User: The target is a mobilization protein from Bacteroidales, possibly just one domain of it, and the binder is a 73-residue minibinder.

Target sequence: MQQRISALESQNEELVRQIETMEWTHREERTKFNEYMDKIQRYFPYVDKLLPLIDFCRNTLKFSERVVQELCKLKKVRLKGDFYSPEFNRKFRDESAAFSFEEDKNRKGHYHICMNDIPLVQWFRQKANEWRNCLGITPTKQDKRLKI

Starting design: SEEWDKGGEVLKEIFGKKLGKRILKDLREIAEKNDTIEDSEKAAREKLKNDPETRGASRAILMILYMILLLAN

This is the structural model for those sequences.
Amino acid sequence: MQQRISALESQNEELVRQIETMEWTHREERTKFNEYMDKIQRYFPYVDKLLPLIDFCRNTLKFSERVVQELCKLKKVRLKGDFYSPEFNRKFRDESAAFSFEEDKNRKGHYHICMNDIPLVQWFRQKANEWRNCLGITPTKQDKRLKI
Amino acid sequence: SEEWDKGGEVLKEIFGKKLGKRILKDLREIAEKNDTIEDSEKAAREKLKNDPETRGASRAILMILYMILLLAN
């Protein structure tokens, strides 16, 4: 009994040391990367504000590299397609959607994604409301749009 | 291009003139050999992991490459 308790206490002390070493290593790596990012931002300003928008365009909206490149140059890009909304977990169609990154006039250096000159989140909400209102108005005949 | 010049300057600031120039040269060669940003990132990631001088900073170097390729004409 006593020997097993001593062995467990010794093992626990070793595990605590290992965890502390890993935590220190993680903090050091994070600090070093943040120092590098500070230097990167001096040469590529606004990188920290644009990266989340770029990630959303690539990973959620599935935009091509060329489209993302043009958006990063703050140019308006016109696309035809189905655009995924995480909020509504569905795609909404637009035949000629104009996308851009726009600076917030009230918060300098902050950007958001616009579609057809309004914030993308607002555009999706308007389309979701239109879809709900259409379904509530006239299901006088079954069709594919109403069967969702 | 201006983006490659900026990338070179930040690499020299982080790694010093000699190593920074070598890294920039390697990144240019990778970008010239690959058709997409994704393929360039994949090739660069493998090269940086295999070089002890860059292995500990690969995330920062890949970020620099990404910004160059996104913003360059």

How does the binder sit?

Expert: It lies against a mostly helical surface. The binder's helix 1 meets the target's Y36, K39, I40, R42, Y43 and F44. Helix 4 covers a largely hydrophobic stretch that includes the target's I40, V47, L51, I54 and C72, while helix 3 reaches the target's E65 and Q69. All structures and outcomes here are model predictions, untested by experiment.

User: The binder's V10, in helix 1, rests against the target's K39, I40 and Y43. What does V10L do?

Expert: It is predicted to weaken binding. Leucine keeps those neighbours and reaches the target's F44, but the binder's Y66, L69 and L71 each lose a contact. The longer side chain may nudge helix 4 out of position.

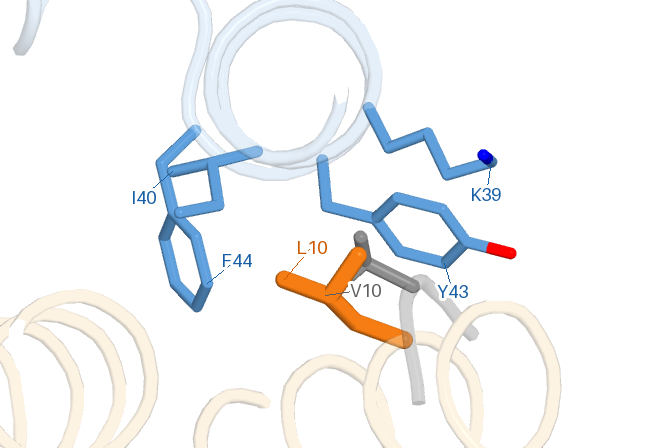
V10L, with the old side chain in gray, the new one in orange, and the target's K39, I40, Y43 and F44 in blue. Throughout, dashed lines are the polar contacts of just the one model drawn; the text follows the consensus of the predictions, so the two can differ.

User: What about A57F, at a loop position touching the target's Y36?

Expert: This variant is predicted to bind worse. Phenylalanine still meets only Y36. Elsewhere, the binder's L70 picks up the target's V68, while its I37 loses the target's Q69. The ring perhaps shifts the binder without finding a new partner of its own.

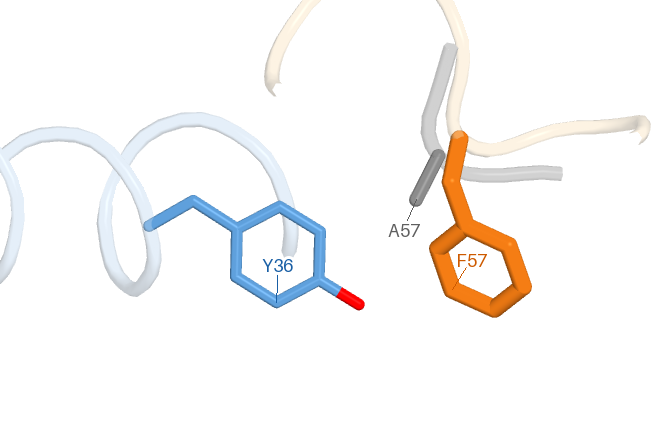
A57F beside the target's Y36.

User: K6 in helix 1 lies along the target's Y43 and F44. How does K6R fare?

Expert: Predicted binding is about the same, so the start remains the working design. Arginine keeps both ring contacts and adds a hydrogen bond to the backbone of Y43. Either long, positive side chain seems to suit this spot.

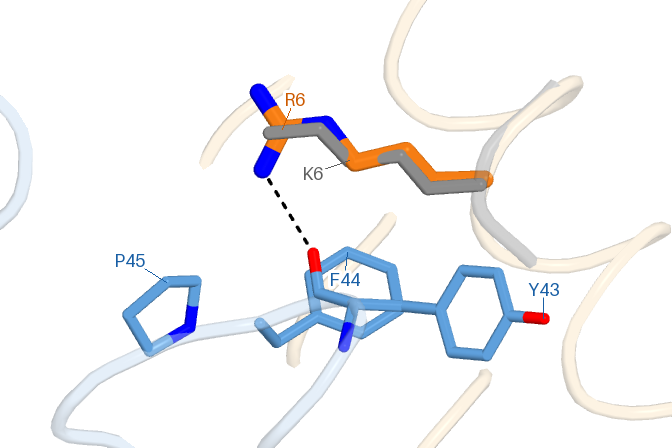
K6R with the target's Y43, F44 and P45.

User: Take E41Q+A72V. The binder's E41, in helix 3, has no lasting target contact, and its loop residue A72 only grazes the target's K73.

Expert: The pair is predicted to strengthen binding, and it enters the working design. Neither new residue gains a contact. However, the binder's M67 now meets the target's I40 and D48, and its I68 meets the target's F44, while its E38 and Y66 lose hydrogen bonds. Helix 4 may settle more snugly, though neither substitution can be credited alone.

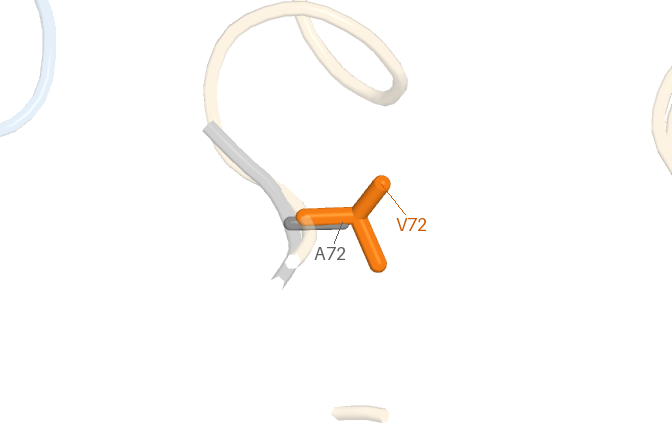
A72V, with no target residue near enough to be drawn.

User: In helix 3, I37 contacts the target's E65 and Q69, and makes a backbone hydrogen bond to E65. What happens with I37V?

Expert: It is predicted to weaken binding sharply. Valine keeps the E65 contacts but loses Q69, and the binder's Y66 regains its hydrogen bond to the target's R58. Isoleucine's extra carbon probably helps it bridge E65 and Q69.

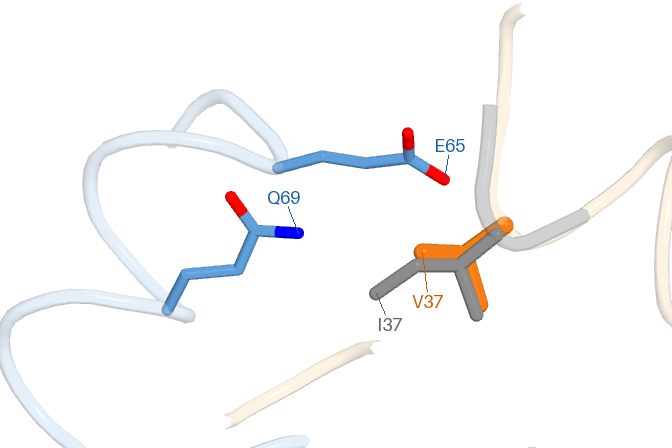
I37V with the target's E65 and Q69.

User: And I14M+A60P? The binder's I14 in helix 1 and A60 in helix 4 both touch the target's Y36.

Expert: Together they are predicted to be very harmful. Both keep Y36, with methionine adding the target's K39 and proline its F33. The binder's Y66 regains the bond to R58, but its M67 loses the target's I40. Proline lacks a backbone NH and could disturb helix 4, although methionine may also be responsible.

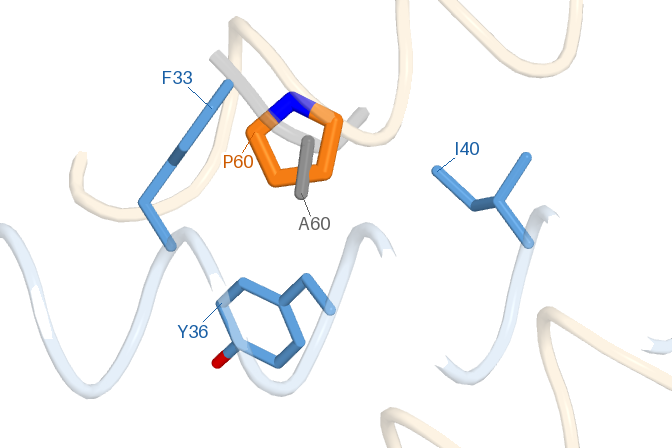
A60P with the target's F33, Y36 and I40.

User: E13 in helix 1 lies against the target's K39, forms a salt bridge with R42 and hydrogen-bonds to Y43. The binder's loop residue T36 brushes the target's E65. What of E13Y+T36N?

Expert: The variant is predicted to bind far worse, and no reliable bound arrangement emerges. Tyrosine cannot form the salt bridge, which is a plausible cause, but this step does not separate the two substitutions.

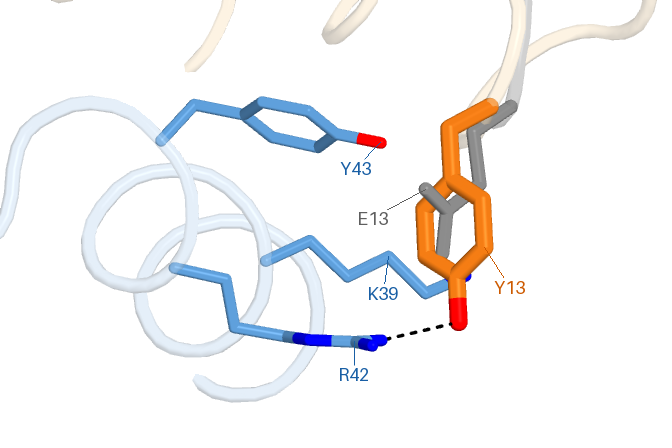
E13Y with the target's K39, R42 and Y43.

User: How about I37L+L70M? I37 spans the target's E65 and Q69, and L70 in helix 4 sits on the target's I54 and C72.

Expert: A large loss of binding is predicted. Leucine still touches E65 but gives up the backbone hydrogen bond and Q69. Methionine keeps C72 and trades I54 for the target's V68 and Q69. Other contacts reshuffle, with the binder's M67 leaving the target's I40 and D48. As with valine, position 37 loses Q69, suggesting that isoleucine's shape matters, though methionine may share the blame.

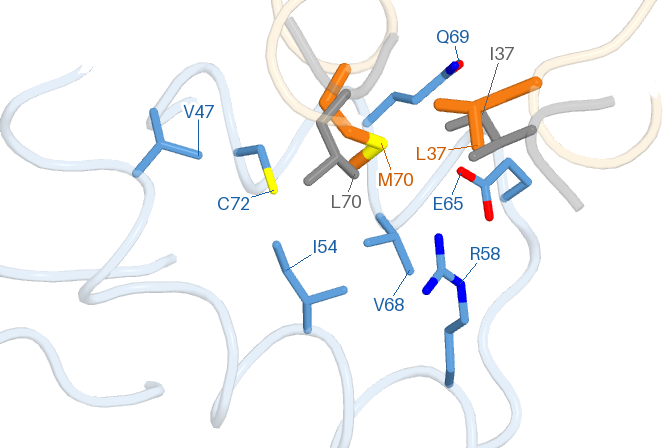
L70M and I37L with the target's V47, I54, R58, E65, V68, Q69 and C72.

User: Y66H+L70E changes helix 4, where Y66 touches the target's L51 and L70 touches I54 and C72. What is the outcome?

Expert: The pair is predicted to be harmless but no real help, so it is not kept. Histidine retains L51, and glutamate retains I54 and C72 while forming a salt bridge with the target's R58. The binder's M63 and M67 rearrange their contacts. The new charge pair may offset the loss of hydrophobic bulk.

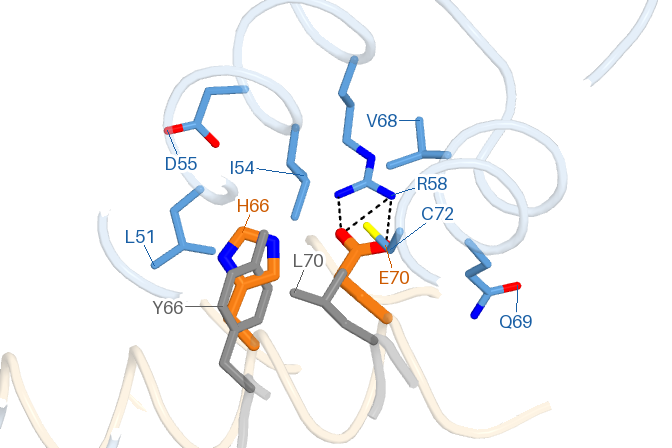
L70E and Y66H with the target's L51, I54, D55, R58, V68, Q69 and C72.

User: In the working design, E38 in helix 3 only skims the target's E65. What does E38D do?

Expert: It is predicted to be helpful and joins E41Q+A72V in the working design. Aspartate forms a salt bridge with the target's R58 and restores the backbone hydrogen bond to E65. The shorter side chain apparently places its charge well enough to outweigh having the negative E65 close by.

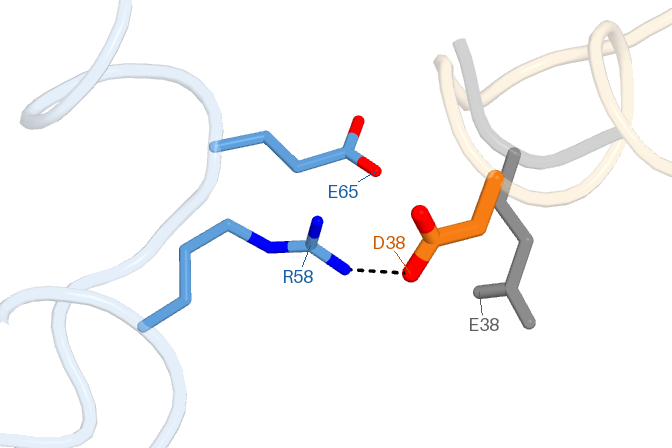
E38D with the target's R58 and E65.

User: What about I14L, in the helix 1 residue that rests on the target's Y36?

Expert: Binding is predicted to be far weaker, and the binder has no dependable placement. Leucine is the same size as isoleucine but branches farther from the backbone. Shape may therefore matter here, though there are no trustworthy contacts to confirm it.

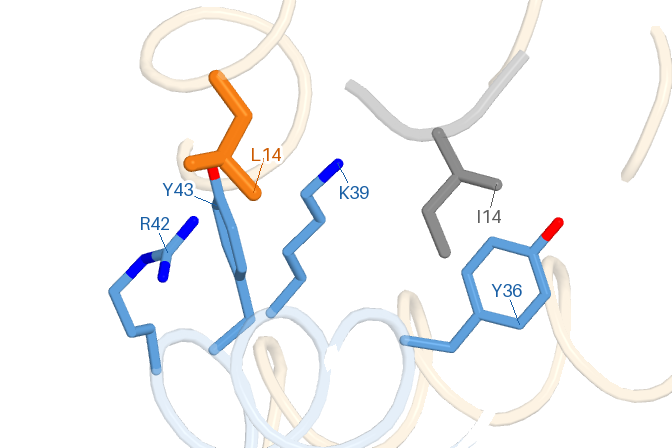
I14L overlaid on the working design's pose, with the target's Y36, K39, R42 and Y43.

User: Consider E13F+I37R. E13 engages the target's K39, R42 and Y43, and I37 its E65 and Q69.

Expert: This combination is predicted to be very harmful, leaving the bound structure uncertain. Phenylalanine can make neither of glutamate's polar bonds, and arginine replaces a compact hydrophobic group with a long, charged one. Either could account for the loss.

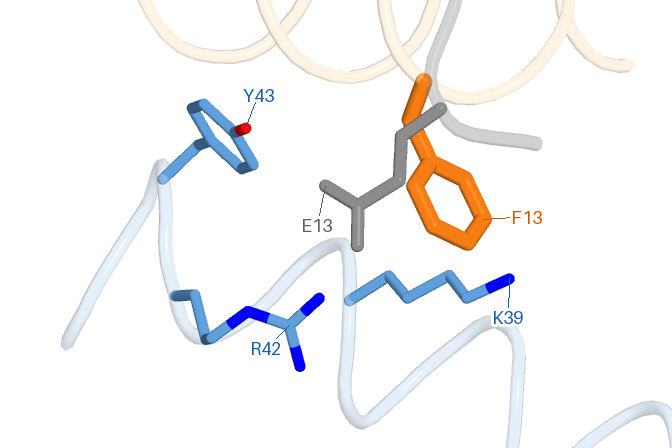
E13F overlaid on the working design's pose, with the target's K39, R42 and Y43.

User: And A57K+Y66E? The binder's loop residue A57 touches the target's Y36. Its Y66 lies on the target's L51 and, in the working design, hydrogen-bonds to R58.

Expert: The variant is predicted to bind much worse, with no convincing docked position. Lysine may be too large for position 57, as phenylalanine seemed to be, and glutamate puts a charge where a ring covered L51. Their separate effects are unknown.

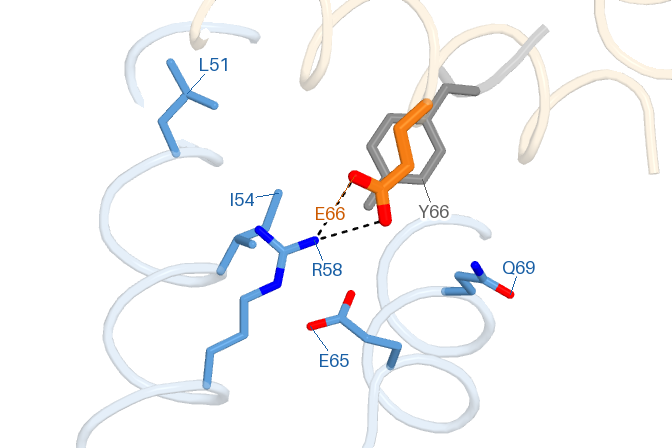
Y66E with the target's L51, I54, R58, E65 and Q69.

User: The binder's C-terminal N73 makes only glancing contact with the target's K73. What does N73A do?

Expert: It is predicted to leave binding essentially unchanged and is not carried forward. Alanine's contact with K73 is just as faint, so this side chain probably contributes little.

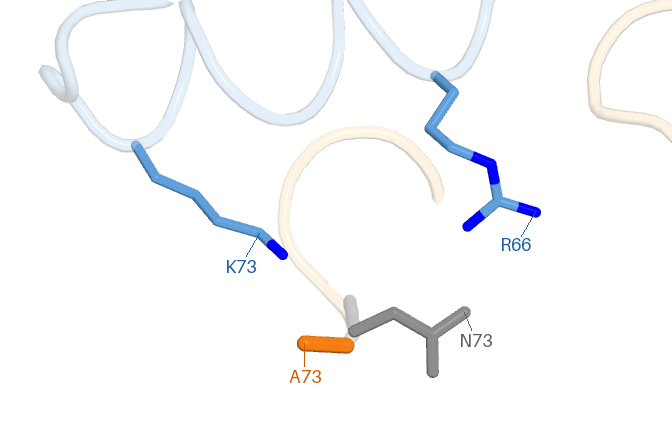
N73A with the target's R66 and K73.

User: D38 in helix 3 has its salt bridge to the target's R58 and its backbone bond to E65. How does D38K compare?

Expert: It is predicted to weaken binding. Lysine loses both interactions and merely brushes E65. A positive charge might seem a good match for E65, but pairing with R58 appears to be worth more.

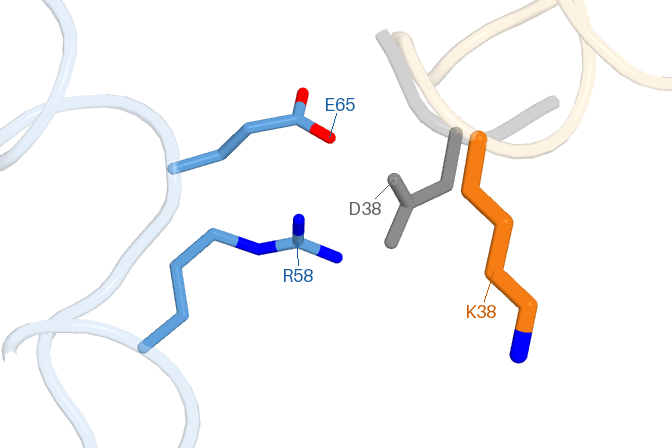
D38K with the target's R58 and E65.

User: In helix 4, M63 contacts the target's M37, I40 and L51, and I64 also touches I40. What happens with M63F+I64M?

Expert: The pair is predicted to weaken binding greatly. Both new residues keep their partners, but the binder's V10, Y66 and M67 lose the target's K39, L51 and I40, respectively. A rigid ring or a longer chain here may prop the surfaces apart, though which matters more is unresolved.

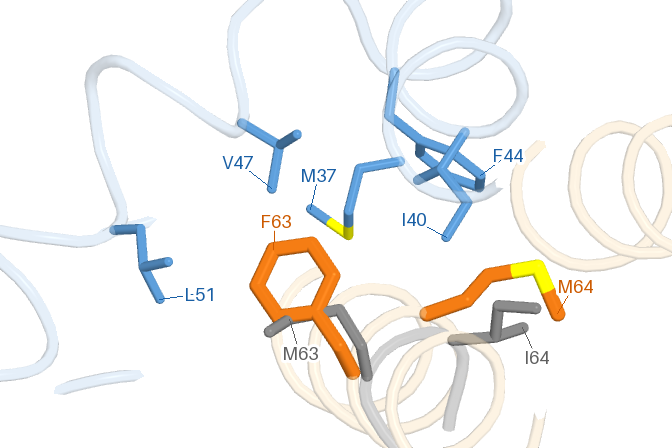
M63F and I64M with the target's M37, I40, F44, V47 and L51.

User: L70 in helix 4 now rests on the target's C72. What about L70H?

Expert: It is predicted to be very harmful. Histidine leaves C72 for the target's I54, V68 and R58, hydrogen-bonding to R58. The binder's I14 and M63 gain neighbours, but both M63 and M67 lose the target's I40. Glutamate was tolerated here alongside Y66H, so polarity alone is an unlikely cause. The ring may instead alter how helix 4 sits.

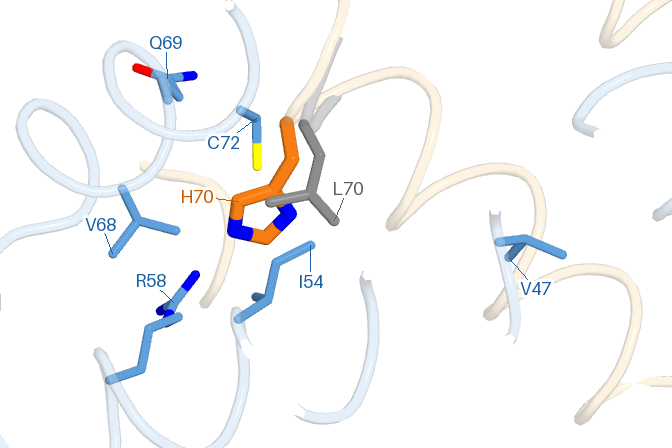
L70H with the target's V47, I54, R58, V68, Q69 and C72.

User: What does E13Q do to the helix 1 contacts with the target's K39, R42 and Y43?

Expert: This variant is predicted to bind far worse. Glutamine loses the salt bridge and hydrogen bond, only grazing K39 and Y43, and the binder's V10 and M67 also shed contacts. Since the size hardly changes, the negative charge is probably what matters, consistent with the tyrosine and phenylalanine variants.

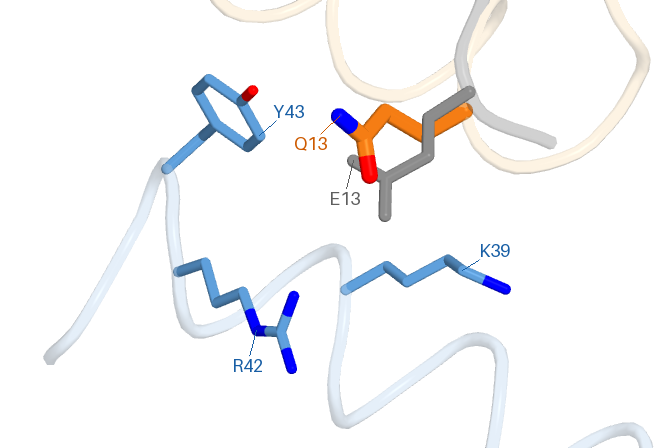
E13Q with the target's K39, R42 and Y43.

User: How about E3F+R59L? The binder's E3 in helix 1 skims the target's F44, and its R59 in helix 4 lies against the target's F33.

Expert: The pair is predicted to weaken binding severely, and the binding geometry becomes unreliable. Arginine may suit the F33 ring better than leucine, or losing two charges may unsettle the binder itself. The contacts do not settle the cause.

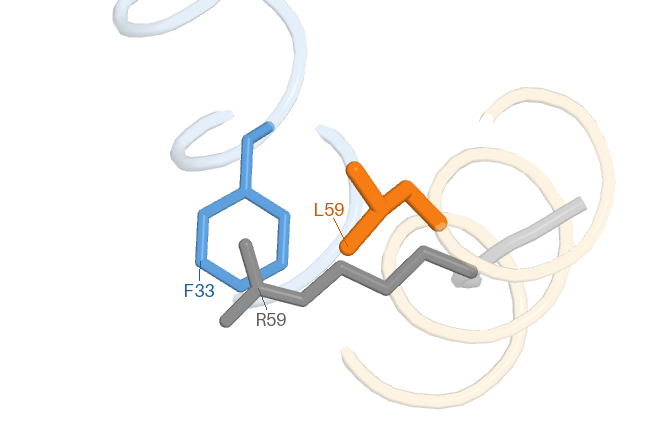
R59L overlaid on the working design's pose, with the target's F33.

User: Which design is best overall?

Expert: The one carrying E38D+E41Q+A72V. It is predicted to bind far better than the start, and its interface is modelled with confidence.

Final design: SEEWDKGGEVLKEIFGKKLGKRILKDLREIAEKNDTIDDSQKAAREKLKNDPETRGASRAILMILYMILLLVN

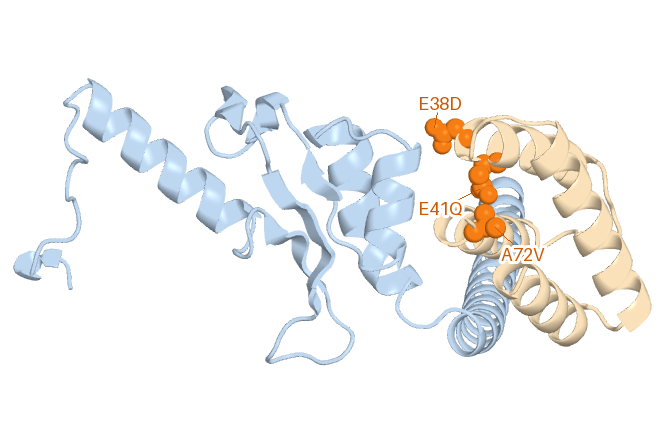
The whole final complex, with the target in pale blue, the binder in pale orange, and side chains that differ from the start as orange spheres.

User: So what does this target want from a binder?

Expert: The predictions favor a closely fitted hydrophobic centre flanked by two acidic residues. The binder's E13 pairs with the target's R42 and Y43, and its D38 with the target's R58. Isoleucine is preferred at binder position 14, against the target's Y36, and at 37, across E65 and Q69. Valine suits position 10 and alanine position 57.

In helix 4, the favored design keeps M63, I64, M67, I68 and L71 over the target's patch around I40, F44, V47 and L51. The binder's Y66 and L70 sit beside them, with histidine and glutamate tolerated there as a pair. Q41 and V72 are favored together, probably indirectly, while positions 6 and 73 allow some latitude.

The predictions argue against removing the charge at 13, reversing it at 38, reshaping either key isoleucine, adding bulk at 10 or 57, or placing histidine at 70. Extra contacts alone are a poor guide, since several variants gain them locally, lose others elsewhere, and are predicted to bind worse.